The target was the RWD domain-containing protein of Torulaspora globosa.

Target sequence: MSEAAKNVPRKKLDGLQKGTQAKHVSGKQNKLRKRTKKKNNSVPPRTSQFNPEDAEQRDREINQCLHVLGNRSMKLFKKGTGVTSYGLNLDVKLPEKVAIKFILNVPHEYPRSPLQLQWRKSSSGDNLPREVTLQTIVRNFNYKARDMSLQRIPIVAQLNYLVYKAEDLATSGFKLIDRREREFFATFA

Starting minibinder sequence: SADFKFTRSDFASLLRAKGYSAEQAREALDRLAAGEDDADPRSPLARARRRLEIYFGPDFAALLDRD

Backbone model:
Amino acid sequence: MSEAAKNVPRKKLDGLQKGTQAKHVSGKQNKLRKRTKKKNNSVPPRTSQFNPEDAEQRDREINQCLHVLGNRSMKLFKKGTGVTSYGLNLDVKLPEKVAIKFILNVPHEYPRSPLQLQWRKSSSGDNLPREVTLQTIVRNFNYKARDMSLQRIPIVAQLNYLVYKAEDLATSGFKLIDRREREFFATFA
Amino acid sequence: SADFKFTRSDFASLLRAKGYSAEQAREALDRLAAGEDDADPRSPLARARRRLEIYFGPDFAALLDRD
Repeated sequence: MSEAAKNVPRKKLDGLQKGTQAKHVSGKQNKLRKRTKKKNNSVPPRTSQFNPEDAEQRDREINQCLHVLGNRSMKLFKKGTGVTSYGLNLDVKLPEKVAIKFILNVPHEYPRSPLQLQWRKSSSGDNLPREVTLQTIVRNFNYKARDMSLQRIPIVAQLNYLVYKAEDLATSGFKLIDRREREFFATFA
Repeated sequence: SADFKFTRSDFASLLRAKGYSAEQAREALDRLAAGEDDADPRSPLARARRRLEIYFGPDFAALLDRD
């Protein structure tokens, strides 16, 4: 058996110089703890565009949701590399309350990338709305979420919109309803 | 809605997101909790009520009266 020593260390200079500012937005913040994430090896121009205040606000909004909804209605489902997903169990109004399970995908760069909702095929009995209705709700919510996320509407308010406005979201005319709403607020004295 | 355990702070956070200062949001919520109304739909109070109704439902004011 050959045990030739071929242990030539490489990349230590390159890895050190290059990795100091990885995905971590270490710039302007007073929270030096974010710099400890520099393992991602991103170059400074990319990390200088990262906004750690958005990440902190996103985390606060998620904690707000968990507090308001409680663990029976909202649970961590999966942490991905660019998205954290939560299981939702919500009683949406259609027009009476119907328990529906969703997946809420929260991009790590939220609010630049909006929330994205998925419907879960978990039965709550024989009284679920038709699949086309649930798909329409999800599609129209994801349409509205683009606007709500850009406007920085708190995530808890976006989720309550889903619950309270599910009947509107279920219609093919939702975009017209949404446009009328926006026009109302665009009118100033 | 009835399923969410909202606090006054949750309503204020919506108004803050729509450009109200902390003081303006507090004042609007105080007036709405006191039952003030304004027939002019363009008034600041009516617009705050409409925003809260859209995202929290028409019965949000009942939650403002809780301890």

All structures and binding outcomes here were predicted in silico, with designs ranked by a model's score for the interface, and none was measured.

## Mutant 1: D3R and F56L

With D3R and F56L, the mutant ranked far lower than the starting design. In the binder's first helix, D3 had formed a salt bridge with target K97, whereas R3 only grazed target V68. In the third helix, F56 had packed against target A157, whereas L56 just brushed target N160. A new hydrogen bond from binder R51 to target Q151 did not compensate. Placing a positive charge near a lysine and removing an aromatic ring were both plausible costs, but this pair could not separate them.

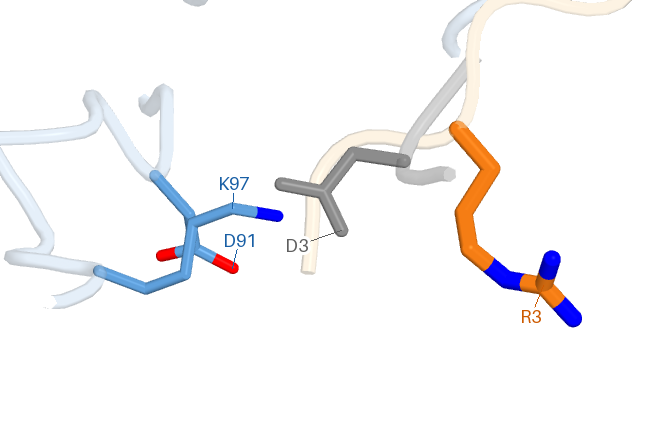
D3R is shown with target D91 and K97, with the old side chain in gray, the new one in orange and target residues in blue. Only one of the repeated predictions is pictured each time, with dashes for its possible hydrogen bonds; a bond that most other predictions lack is treated as absent in the text.

## Mutant 2: F6Y and R47K

The combination of F6Y and R47K was inferior to the starting design by the score. Binder F6, in the first helix, had packed against target V68, V156 and N160. Y6 kept the valine contacts and hydrogen-bonded to N160, but nearby binder D3 lost its salt bridge and F4 left target L69 and L159. In the third helix, K47 gave up the arginine's packing on target F188 and added hydrogen bonds to F184 and T187. The extra polar contacts may not have repaid the lost packing and charge pairing, and the starting design remained the working design.

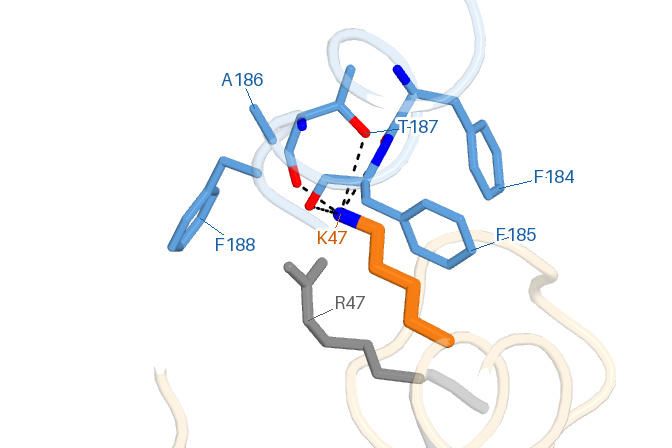
R47K is shown with target residues F184 through F188.

## Mutant 3: D10A and Y55F

D10A together with Y55F made the binder far more likely to bind, by the model, and both edits entered the working design. In the first helix, D10 had hydrogen-bonded to target Q64, while the small A10 packed against target V156, A157 and N160. In the third helix, F55 retained the tyrosine's packing on target M148, I153, A157 and Y161, without its backbone hydrogen bond to N160.

The pose also shifted. Binder F6 gained target L69, L159 and V163, taking over much of the hydrophobic patch previously covered by F4. Removing a carboxylate and a hydroxyl probably let the binder settle more closely on this largely nonpolar surface, although neither edit could be credited alone.

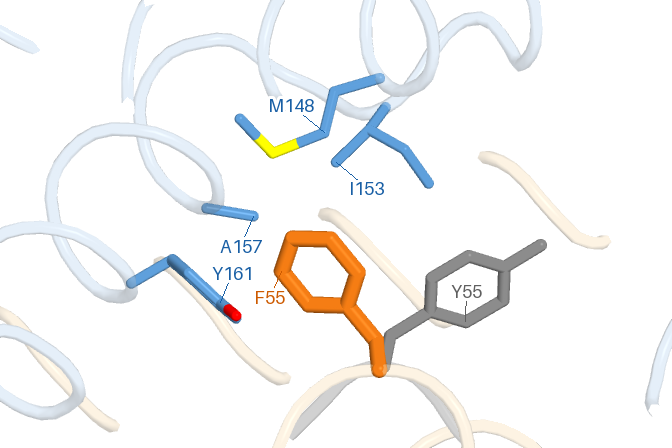
Y55F is shown with target M148, I153, A157 and Y161, with the old binder laid onto the new pose.

## Mutant 4: K5Q and A22E

The mutant carrying K5Q and A22E ranked about level with the working design and was not kept. Binder K5 had rested against target V68, which Q5 touched only lightly, while neighboring F6 picked up target Y164. Position 22, in the second helix, had no lasting target contact as either alanine or glutamate. Both positions appeared peripheral enough to accept these polar replacements.

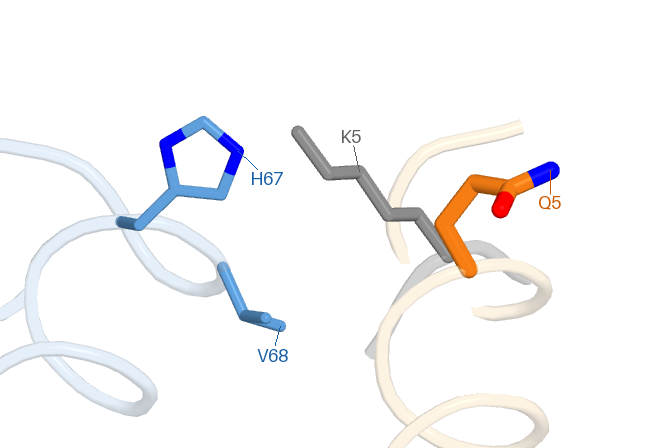
K5Q is shown with target H67 and V68.

## Mutant 5: R51N

R51N left the ranking essentially unchanged, and the working design kept its arginine. This third-helix residue had packed against target F185 in the starting design, but it no longer contacted the target consistently. Neither did the asparagine, which probably explained why length and charge mattered so little here.

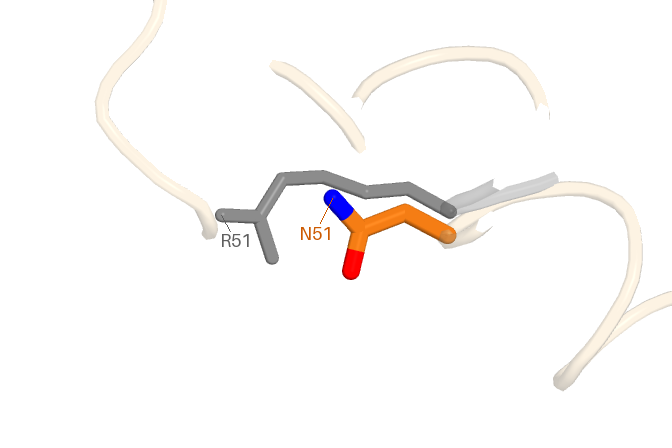
R51N is shown with no target residue close enough to be drawn.

## Mutant 6: D3Q

By the model, D3Q made the binder less likely to bind than the working design. The glutamine hydrogen-bonded to target Y164 but, being neutral, could not preserve the aspartate's salt bridge with target K97. As a single edit, it suggested that the negative charge at binder position 3 was useful, consistent with the earlier mutant containing D3R.

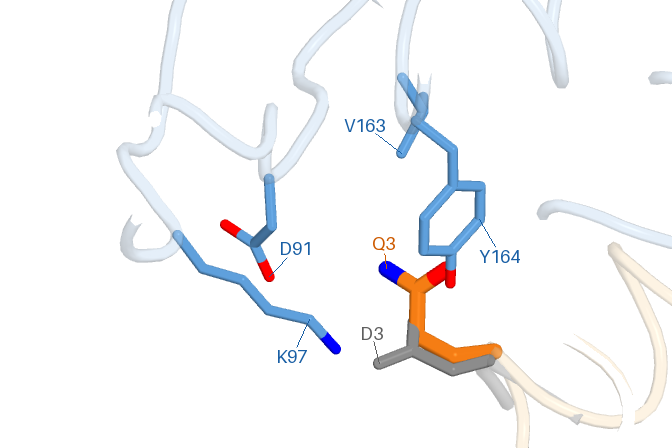
D3Q is shown with target D91, K97, V163 and Y164.

## Mutant 7: F11Y

The F11Y mutant was superior by the score and became the working design, which now carried D10A, F11Y and Y55F. Position 11, in the binder's first helix, only skimmed target N160 both before and after the edit. The contacts did not explain the gain. The added hydroxyl may have suited a partly exposed position or steadied the binder's fold.

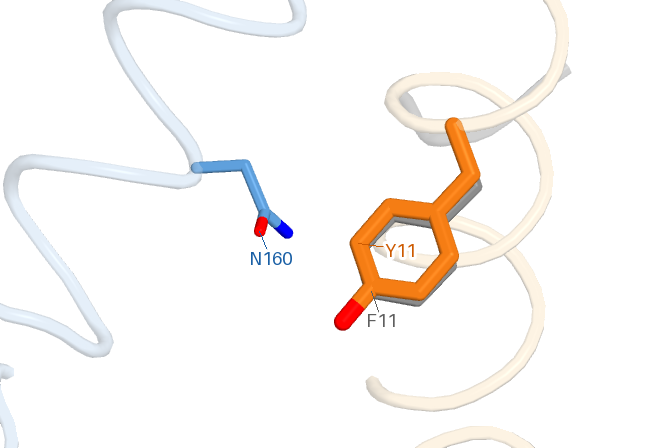
F11Y is shown with target N160.

## Mutant 8: F56T

F56T ranked far below the working design. Binder F56 had packed against target A157 and N160 and made a backbone hydrogen bond to K165, whereas T56 barely reached N160 and K165. Adjacent binder F55 also lost target A157 and Y161, and D3 lost a hydrogen bond it made to target Y164 in the working design. Binder E53 gained a backbone hydrogen bond to target K165, but the small, polar threonine apparently could not fill the ring's space or support the packing around it.

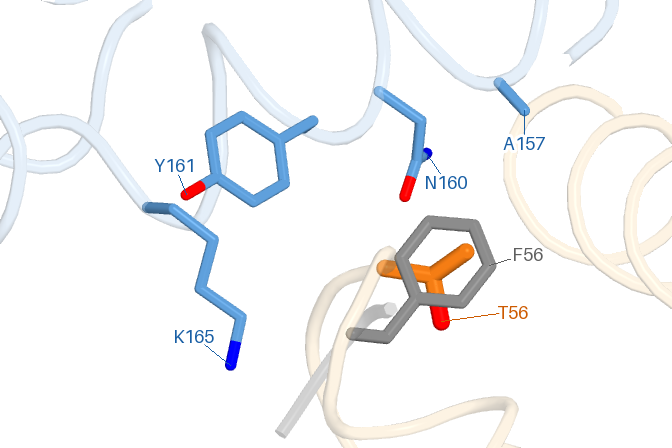
F56T is shown with target A157, N160, Y161 and K165.

## Mutant 9: K5L and A10Y

With K5L and A10Y, the binder was far less likely to bind, by the model. No reliable pose emerged, so the new contacts could not be assessed. Binder K5 had been only in marginal contact with target V68, while A10 had fitted closely against target V156, A157 and N160. A tyrosine too large for that space was the likelier cause, although K5L was not tested separately.

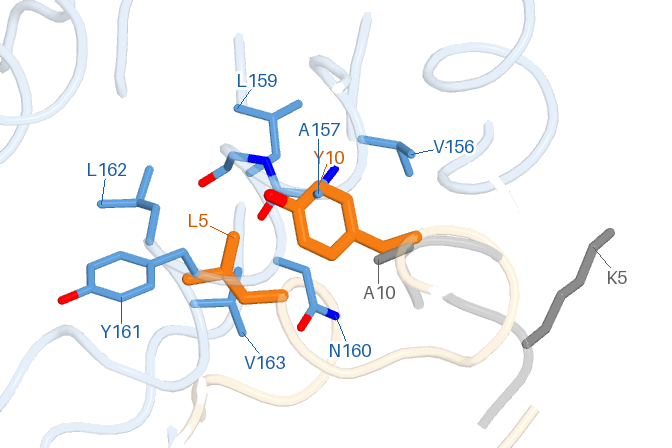
A10Y and K5L are shown with target V156 through V163, with the mutant laid onto the earlier design's pose.

## Mutant 10: K5P and L14I

Pairing K5P with L14I gave a mutant far inferior to the working design by the score. P5, like the lysine, scarcely contacted target V68. Further along the first helix, L14 had packed on target I153, but I14 lay against A157 instead. Binder A10 lost target V156, and F56 moved from target A157 and N160 to Y161. Isoleucine's branching near the backbone may have disturbed this shared packing, though proline could also have distorted the start of the helix.

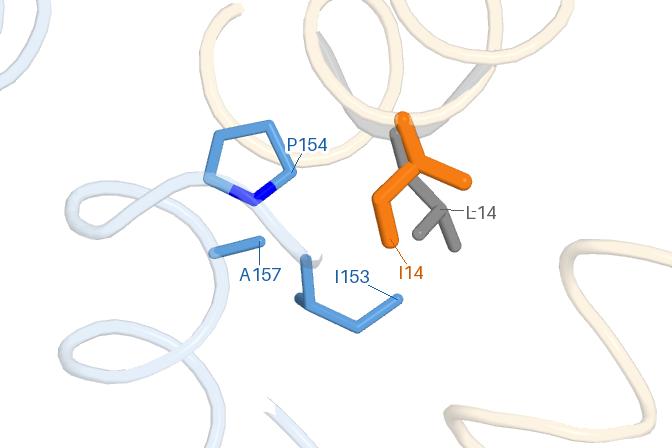
L14I is shown with target I153, P154 and A157.

## Mutant 11: K18L and I54V

The mutant with K18L and I54V ranked much lower than the working design. In the first helix, K18 had lightly touched target Q151 and I153, and L18 packed on I153. In the third helix, position 54 switched from target F185 to Y161. The pose shifted, separating binder D3 from target K97 and Y164, and binder F6 from target V68. The new hydrophobic contacts seemed to come at the expense of established ones, though it was unclear which edit drove the movement.

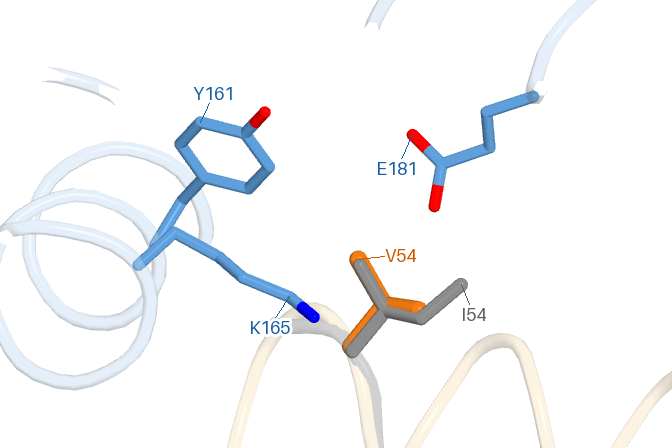
I54V is shown with target Y161, K165 and E181, with the old binder laid onto the new pose.

## Mutant 12: L14V and L63Y

L14V combined with L63Y was far inferior by the score. The shorter V14 lost the leucine's packing on target I153 and only brushed P154 and A157. In the binder's fourth helix, Y63 kept the leucine's contact with target Y164 and also reached K93, while binder D3 lost its hydrogen bond to Y164. Insufficient reach at position 14 was a plausible explanation, but this mutant alone could not establish it.

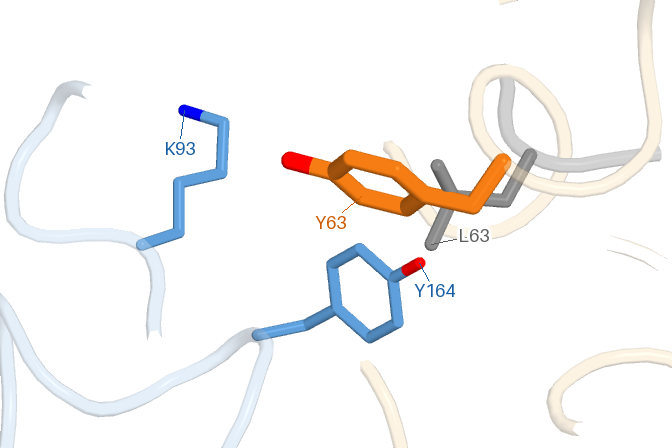
L63Y is shown with target K93 and Y164.

## Mutant 13: D3V and A17Y

The model rated the D3V and A17Y mutant much less likely to bind than the working design. Binder V3 could form neither the salt bridge to target K97 nor the hydrogen bond to target Y164. Later in the same helix, Y17 kept the alanine's contact with target P154, added packing on R152 and hydrogen-bonded to the backbone of Q151. Loss of the aspartate probably contributed, as with D3Q, while the tyrosine's own effect remained unknown.

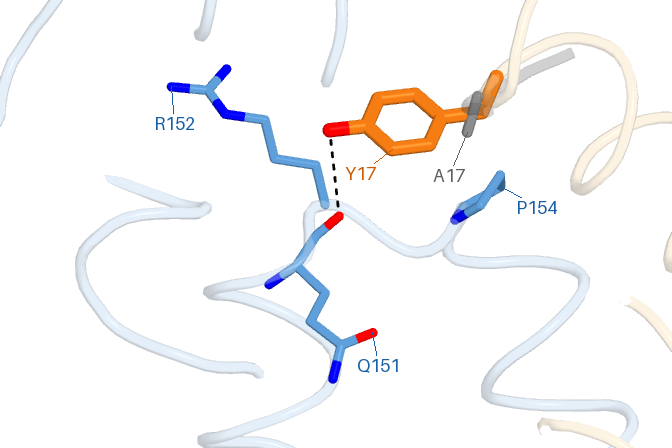
A17Y is shown with target Q151, R152 and P154.

## Mutant 14: F56K

On its own, F56K ranked far lower than the working design. The model could not place the mutant with confidence. The edit replaced a ring packed on target A157 and N160 with a flexible, positively charged chain near target K165. Repulsion may have contributed, but uncharged threonine had also fared poorly, as had leucine alongside D3R, so loss of the ring was the simpler inference.

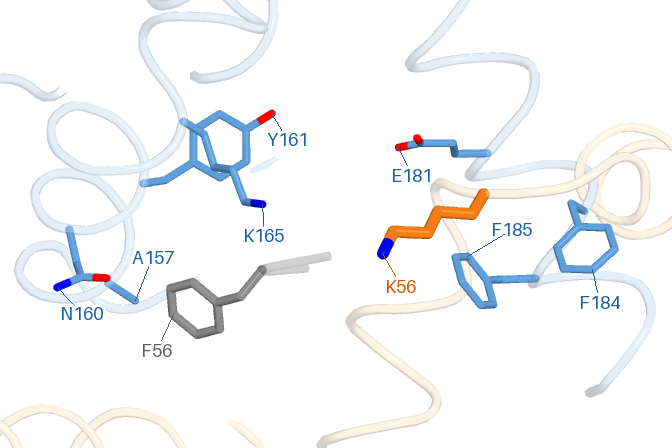
F56K is shown with nearby target residues, including A157, N160, Y161 and K165, with the mutant laid onto the earlier design's pose.

## Mutant 15: I54S and D59E

I54S with D59E was about equal to the working design by the score and was not adopted. Binder S54 retained only a trace of the isoleucine's contact with target F185. In the loop after the third helix, E59 lost the aspartate's salt bridge to target K165, and binder F56 lost its backbone hydrogen bond to the same lysine. These contacts therefore appeared dispensable. Tolerance of serine also hinted that K18L had been the costly partner of I54V, although valine might have behaved differently.

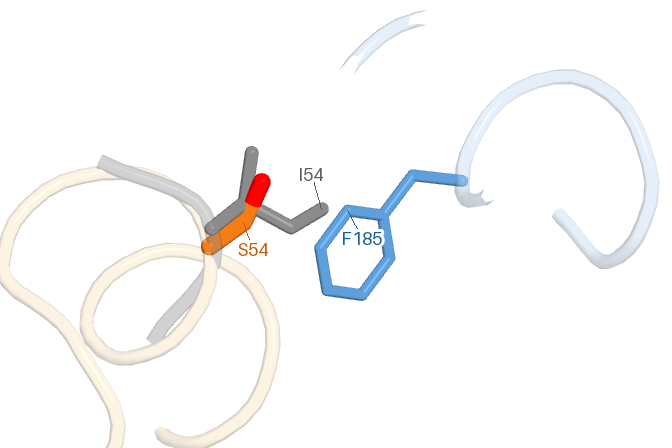
I54S is shown with target F185.

## Mutant 16: L63Y

Tested alone, L63Y ranked roughly the same as the working design, which kept its leucine. As before, the tyrosine packed on target K93 and Y164, and binder D3 lost its hydrogen bond to Y164. These changes evidently mattered little, which pointed to L14V as the main cause of the large drop in mutant 12.

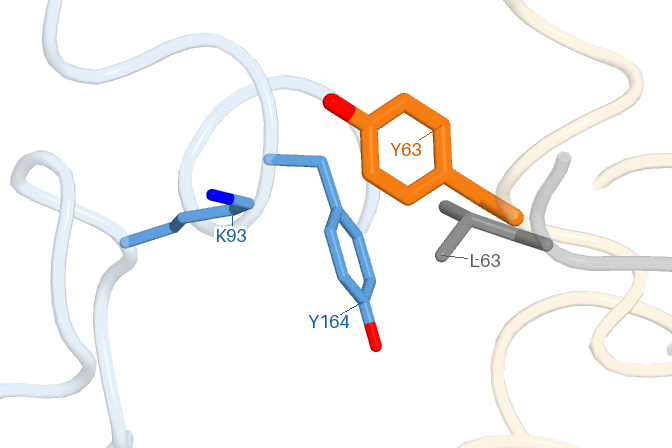
L63Y is shown with target K93 and Y164.

## Mutant 17: F6Q

F6Q left the binder far less likely to bind, by the model. Binder F6 had occupied a broad patch formed by target V68, L69, V156, L159, N160, V163 and Y164, whereas Q6 packed only against target H67. The pose shifted, breaking the salt bridge from binder D3 to target K97 and the hydrogen bond from binder T7 to target N160. New contacts from binder K18 and P41 did not compensate. The polar amide apparently could not replace the ring as a hydrophobic anchor.

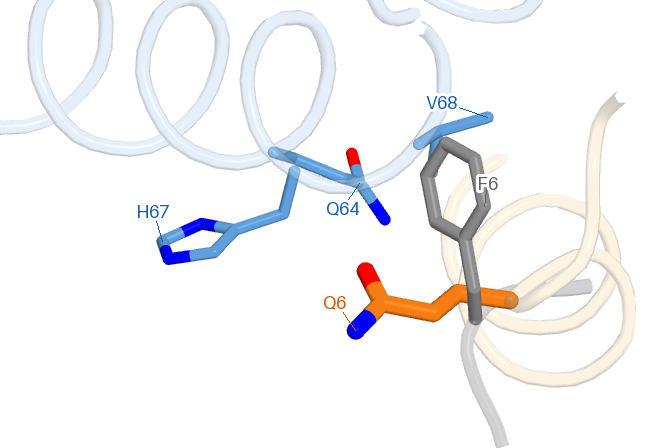
F6Q is shown with target Q64, H67 and V68, with the old binder laid onto the new pose.

## Final design and the target's preferences

The best design was mutant 7, which carried D10A, F11Y and Y55F. It ranked far higher than the starting design, and its interface was predicted with confidence.

Final sequence: SADFKFTRSAYASLLRAKGYSAEQAREALDRLAAGEDDADPRSPLARARRRLEIFFGPDFAALLDRD

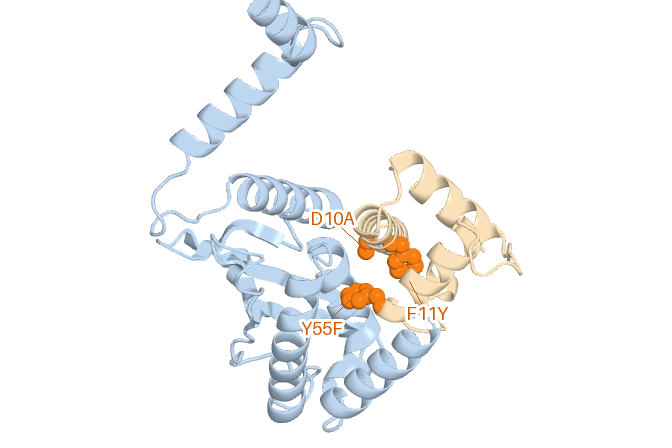
The final complex is shown with the target in pale blue, the binder in pale orange and the side chains that differ from the start as orange spheres.

The predictions favored close, largely nonpolar packing from the binder's first and third helices. They favored phenylalanine at binder position 6, on the patch around target V68, L69, V156, L159 and V163, and at position 56, against target A157 and N160. A small alanine at position 10 and phenylalanine at position 55, beside target M148, I153 and Y161, were favored as a pair. Leucine at position 14 appeared to fit target I153, and aspartate at position 3 supplied a charge partner for target K97. Tyrosine was preferred to phenylalanine at position 11, for reasons the contacts did not reveal.

Binder positions 5, 22, 51, 54, 59 and 63 each accepted at least one replacement with little predicted effect. The predictions argued against removing the charge at position 3 and against polar or charged replacements for the rings at positions 6 and 56. Less directly, they also disfavored bulk at position 10 and valine or isoleucine at position 14.